Mutating a nanobody against a KNR4-like protein

The target is a bacterial cell wall assembly/cell proliferation coordinating protein, KNR4-like.

Target sequence: MKIKEFINFLENKMKTKPNLFLFRDNEPKATIEDVNNIEKILLGKLPESFIEFQIKFGGGTFGFAEIFSVCENSDFYVLNNENVLEKDFFPVSDDQCGGVYCFKKNNEKFEDKIYYLDLSNLEVIVEETEFNFIQMFMKLAFNK

Starting nanobody, numbered sequentially along the chain: EVQLVESGGGLVQAGGSLRLSCVASGITSKRFMMAWYRQPPGNERDWVATINNRRTKYADSVKGRFTVSRDNAKNTLYLQMNSLEPEDTATYYCWDDLNEIWGQGTLVTVSS

Folding the sequences together gives this model.
Amino acid sequence: MKIKEFINFLENKMKTKPNLFLFRDNEPKATIEDVNNIEKILLGKLPESFIEFQIKFGGGTFGFAEIFSVCENSDFYVLNNENVLEKDFFPVSDDQCGGVYCFKKNNEKFEDKIYYLDLSNLEVIVEETEFNFIQMFMKLAFNK
Amino acid sequence: EVQLVESGGGLVQAGGSLRLSCVASGITSKRFMMAWYRQPPGNERDWVATINNRRTKYADSVKGRFTVSRDNAKNTLYLQMNSLEPEDTATYYCWDDLNEIWGQGTLVTVSS
């Protein structure tokens, strides 16, 4: 599924299944400046699909998922939670169970591939998943 | 198969308290979004409260009087109802948003 098709799907889901979005209120949408600032701080370019998602919706709660925000004025701002910040990883979604789904930086670029970081123990365990951002979102937000 | 069983309903005087339980069986996910609804006699089901892994939300009519909580080890959802009013009389239902399943309900009657 391409990002533009996904955006249309998600907008329609919000209209037809509003109870899945009960916890989603007043999340700021990202500006280009918000994206540029976070990329500068983390010294890495974010995937295009994630950028378009952030500009259209921001972060916050979507169904059963919580998506970190690049907006400093969001309660879900990615840099506010030091516990999920690991070197060379960008947190995308807190699983609320001791782990976090992330992009991994390679050569100043975060690729559109999801890694799962288990943060429940003293040593961080990193697992590569088979998902990109959209696939992870569908799995987490809608139990698909 | 997921099943939800409510308990704890009964007759209580206005100003009293009750605690409802909803035991979930067949749960395979640590992620959850569960809710309490209530259906007053002759009326539609109304939302009461929702809880997920991190947050809770309440209907305005029960805010400050009702508290939803969950025991993750027992897969049990609770609704603590304080300062009960006759308008709280209803059948209370547990709902699992993830599995889209209702419990059978438990009747709460608040007498004046």

All structures and effects described here are predictions from modelling, and none has been checked by experiment.

1. What does Leu98→Val do in the nanobody's CDR3? In the starting design, our first baseline, Leu98 rests against target Phe64 and Asn143. The predicted effect is neutral, and the baseline stays. Val keeps both contacts, although a hydrogen bond from binder Arg55 to target Thr61 disappears. A slightly shorter hydrophobic side chain seems to cover this patch about as well.

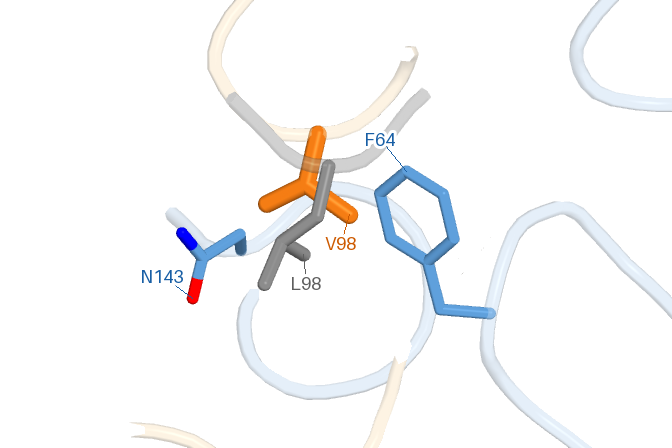
Leu98→Val beside target Phe64 and Asn143, with the old side chain in gray, the new one in orange and target residues in blue. These views use one predicted model apiece and draw its polar contacts as dashes; the text follows the consensus of the predictions, so the two can differ.

2. How does Arg54→Gly in CDR2 affect the complex? Arg54 lies against target Glu66 and forms salt bridges with both Glu66 and Asp94. The mutation is predicted to destabilize the complex greatly and is not kept. The variant has no reliable pose from which to read contacts. Gly probably leaves the acidic pair without a partner, and it may also loosen the loop.

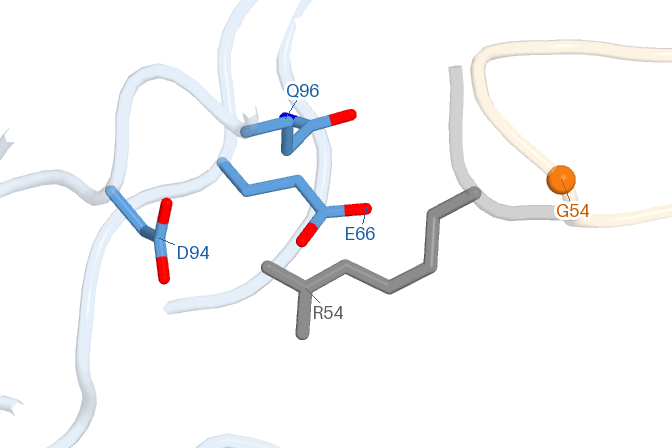
Arg54→Gly with target Glu66, Asp94 and Gln96.

3. What happens next door with Asn53→Ser? This CDR2 residue only grazes target Gln96. The variant is about level with the baseline by the score, so Asn stays. Ser makes a hydrogen bond to Gln96, but such a bond may gain little when it merely replaces bonds to water.

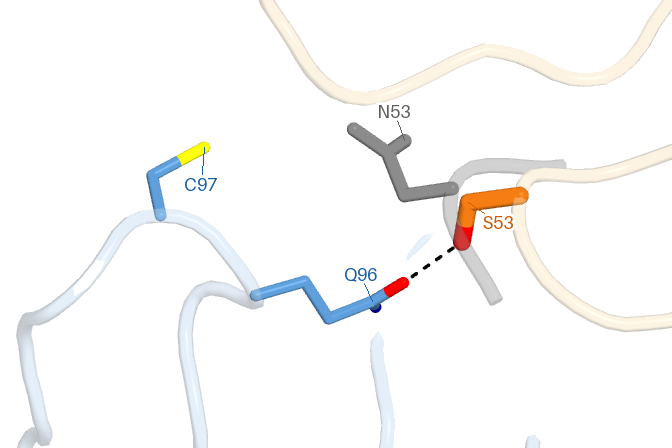
Asn53→Ser with target Gln96 and Cys97.

4. What follows from Glu100→Gln in CDR3? Glu100 forms a salt bridge with target Lys17. The variant is predicted to bind much more weakly and is set aside. Its placement on the target is uncertain. Gln has nearly the shape of Glu but no charge, which suggests that the negative charge matters here.

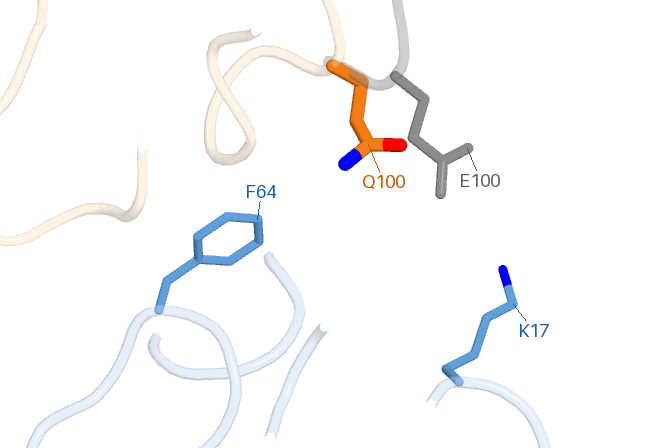
Glu100→Gln with target Lys17 and Phe64.

5. How does Arg31→Ile fare in CDR1? Arg31 lies against target Phe64 and hydrogen-bonds to its backbone. The predicted effect is positive, and the Ile31 variant becomes the baseline. Ile gives up the hydrogen bond and leans on target Gln96 instead. A compact, branched side chain may settle here at less cost than a long, flexible, charged one, though the contacts alone do not explain the gain.

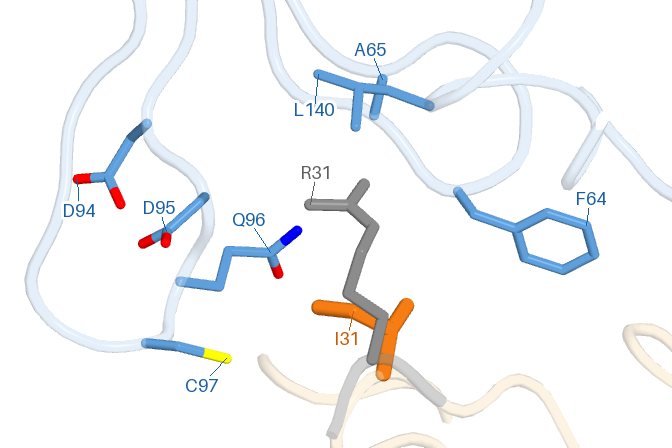
Arg31→Ile among target Phe64, Asp94, Asp95, Gln96 and Cys97.

6. What is the effect of Thr50→Tyr in CDR2? Thr50 sits against the hydrophobic target residues Leu22 and Phe23. The variant is far inferior by the score, and Thr stays. No dependable pose emerges. A likely reason is that the space between the proteins suits a small side chain and cannot hold an aromatic ring.

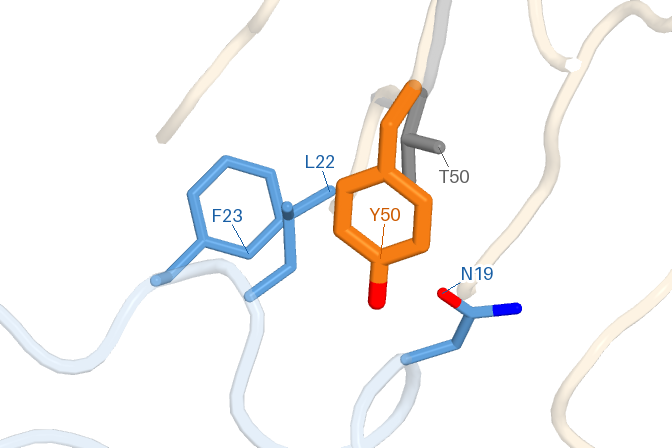
Thr50→Tyr, superimposed on the baseline pose, with target Asn19, Leu22 and Phe23.

7. What about Thr50→Phe? The starting point is again Thr against target Leu22 and Phe23. The predicted effect is strongly negative, so the baseline holds. This complex cannot be modelled with confidence either. Since Phe lacks the hydroxyl of Tyr and also does badly, the bulk of the ring is the likelier problem.

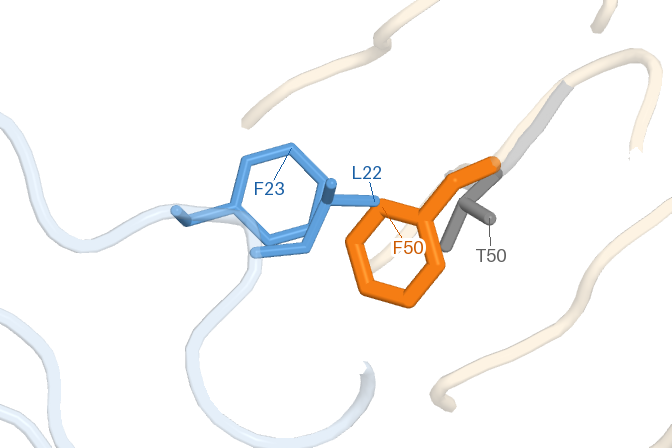
Thr50→Phe, superimposed on the baseline pose, with target Leu22 and Phe23.

8. How does the complex respond to Leu98→Asp? In the baseline, this CDR3 Leu still touches target Phe64 and Asn143. The mutation is predicted to destabilize the complex severely and is dropped. The variant finds no convincing position. A short side chain ending in a carboxylate is probably a poor partner for the Phe64 ring and costly to remove from water.

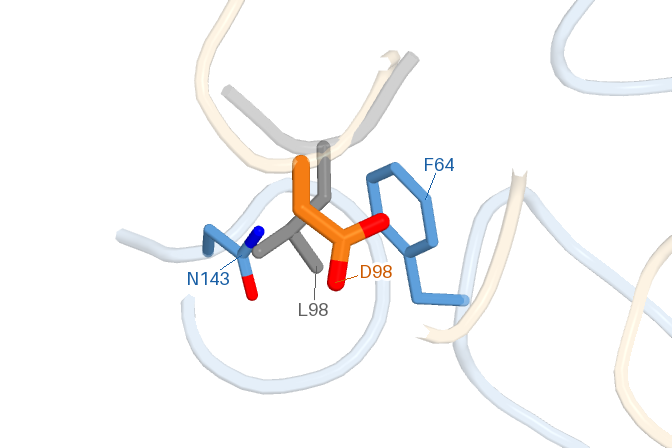
Leu98→Asp with target Phe64 and Asn143.

9. And what of Leu98→Gly? This removes the side chain that meets target Phe64 and Asn143. The variant is predicted to bind far more weakly, and Leu remains. Its pose is unreliable. Gly adds no charge, so the result suggests that the position needs a side chain to cover Phe64, although extra loop flexibility could also contribute.

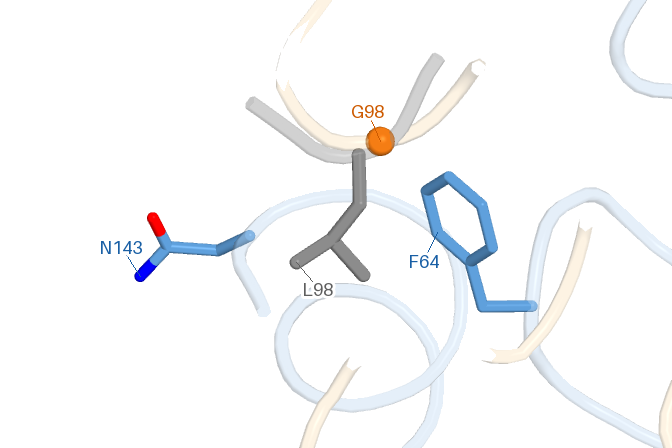
Leu98→Gly with target Phe64 and Asn143.

10. Where does Leu98→Arg lead? The residue replaced is once more the Leu against target Phe64 and Asn143. The variant is superior by the score and becomes the baseline, carrying Ile31 and Arg98. Arg keeps the Phe64 contact but not the one with Asn143. Elsewhere, binder Met33 loses touch with target Phe23, and binder Asp97 with Phe64, so the contacts do not account for the gain. One possibility is that the flat, positive guanidinium group of Arg interacts favorably with the aromatic ring.

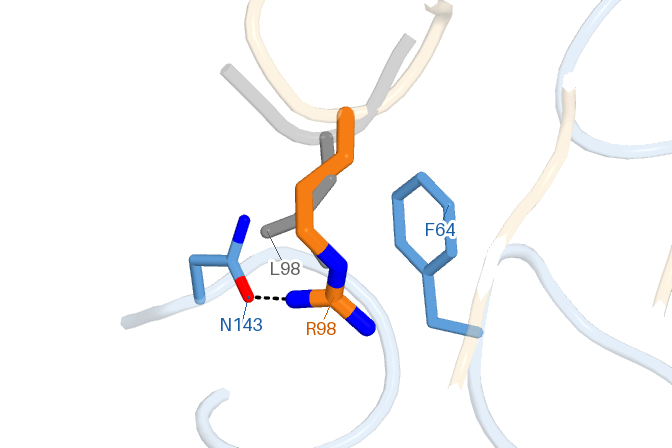
Leu98→Arg with target Phe64 and Asn143.

11. What does Thr50→Tyr do with Arg98 in place? Thr50 still rests on target Leu22 and Phe23. The predicted effect is again strongly negative, and the mutation is discarded. As before, there is no trustworthy pose. The change in CDR3 has apparently made no room for a ring at this CDR2 position.

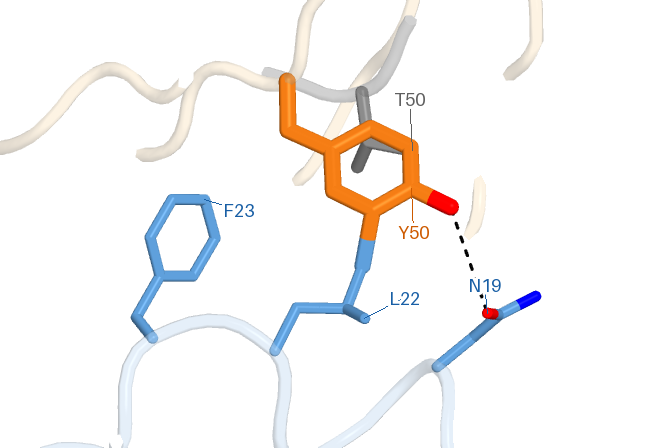
Thr50→Tyr with target Asn19, Leu22 and Phe23.

12. What comes of Met33→Tyr in CDR1? In the current baseline, Met33 touches target Leu20 and Phe64. The mutation is predicted to stabilize the complex and joins Ile31 and Arg98 in the baseline. Tyr keeps both contacts, extends to target Asn19, Phe23 and Gly63, and hydrogen-bonds to the Asn19 backbone. Binder Asp97 also comes to rest against target Leu20 and Phe64. The ring probably fills this largely hydrophobic patch more completely than Met, with the hydrogen bond holding it in place.

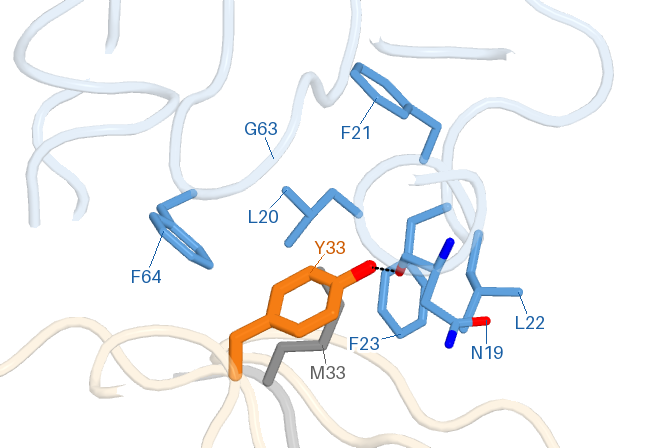
Met33→Tyr among target Asn19, Leu20, Phe23, Gly63 and Phe64.

13. How does Arg98→Lys compare? Arg98, in CDR3, lies against target Phe64. The variant is far inferior by the score, so Arg is retained. The modelling cannot place the Lys variant with confidence. Positive charge alone seems insufficient: the flat end of Arg, or the branched hydrocarbon of Leu or Val, may cover Phe64 better than the slender chain and amino group of Lys.

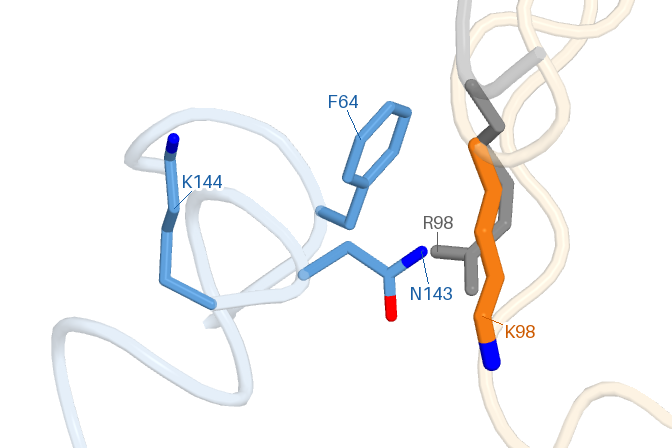
Arg98→Lys with target Phe64, Asn143 and Lys144.

14. What results from Lys57→Tyr in CDR2? Lys57 hydrogen-bonds to the backbone of target Leu22, lies along Phe23 and forms a salt bridge with Asp25. The variant is predicted to bind much more weakly and is not adopted. Its binding geometry is unresolved. Tyr could in principle pack against Phe23, but it cannot supply the salt bridge, and its rigid ring may fit poorly where Lys can bend.

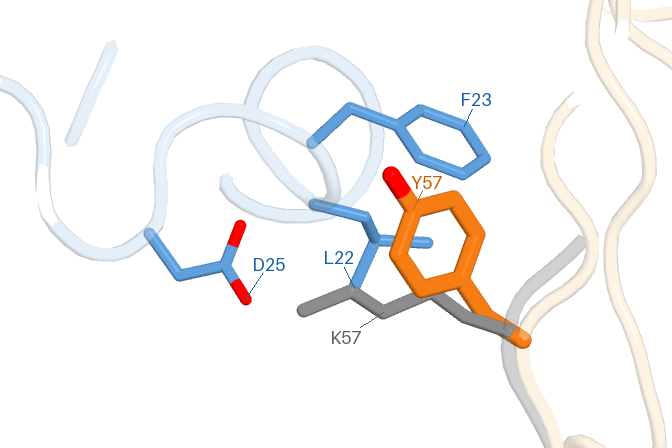
Lys57→Tyr, superimposed on the baseline pose, with target Leu22, Phe23 and Asp25.

15. What does Glu100→Tyr do in CDR3? In this baseline, Glu100 makes only a glancing contact with target Lys17. The predicted effect is strongly negative, and Glu stays. No credible pose is found, and so slight a contact does not explain so large a loss. Since Gln also did badly, the negative charge may matter through longer-range attraction or by supporting the shape of the loop.

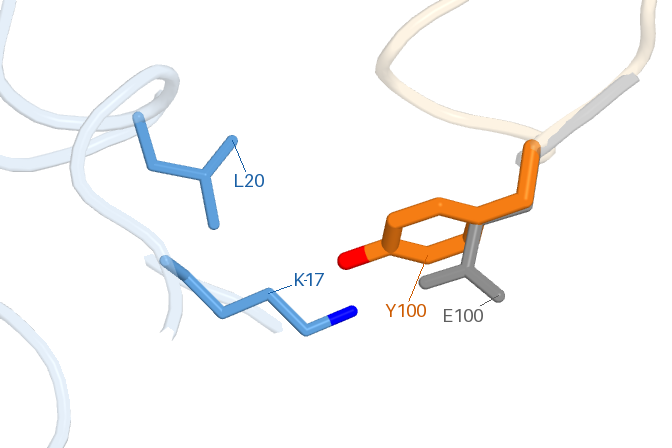
Glu100→Tyr, superimposed on the baseline pose, with target Lys17 and Leu20.

The best design overall combines Arg31→Ile, Met33→Tyr and Leu98→Arg. It is far superior to the starting nanobody by the score, and its interface is predicted with confidence.

Final sequence: EVQLVESGGGLVQAGGSLRLSCVASGITSKIFYMAWYRQPPGNERDWVATINNRRTKYADSVKGRFTVSRDNAKNTLYLQMNSLEPEDTATYYCWDDRNEIWGQGTLVTVSS

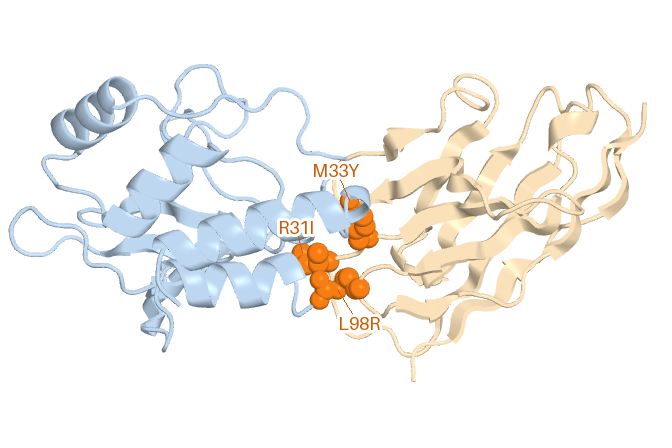
The whole final complex, with the target in pale blue, the nanobody in pale orange and the side chains that differ from the start as orange spheres.

What does this target want from a binder? The predictions favor close coverage of the hydrophobic surface formed by target Leu20, Leu22, Phe23 and Phe64. Binder position 33 suits Tyr, which spans much of this surface and hydrogen-bonds to the Asn19 backbone. Position 31 favors Ile over Arg, and in the final model it touches both target Phe64 and Gln96. Position 98, also against Phe64, does best with Arg, while Leu and Val are workable. Position 50 appears to need a small residue such as Thr against Leu22 and Phe23. Binder Lys30, Tyr37, Trp47, Asn52 and Asp97 add contacts, but their preferences remain unexplored.

Around this surface, the predictions favor positive side chains facing the target's acidic residues: binder Arg54 for Glu66 and Asp94, and binder Lys57 for Asp25, which the unvaried Arg55 also reaches. Binder Glu100 is worth keeping even though its direct contact fades, whereas position 53 accepts Asn or Ser. The modelled results argue against aromatic rings at binder positions 50, 57 and 100, against Asp, Gly or Lys at 98, and against removing the charge at 54 or 100.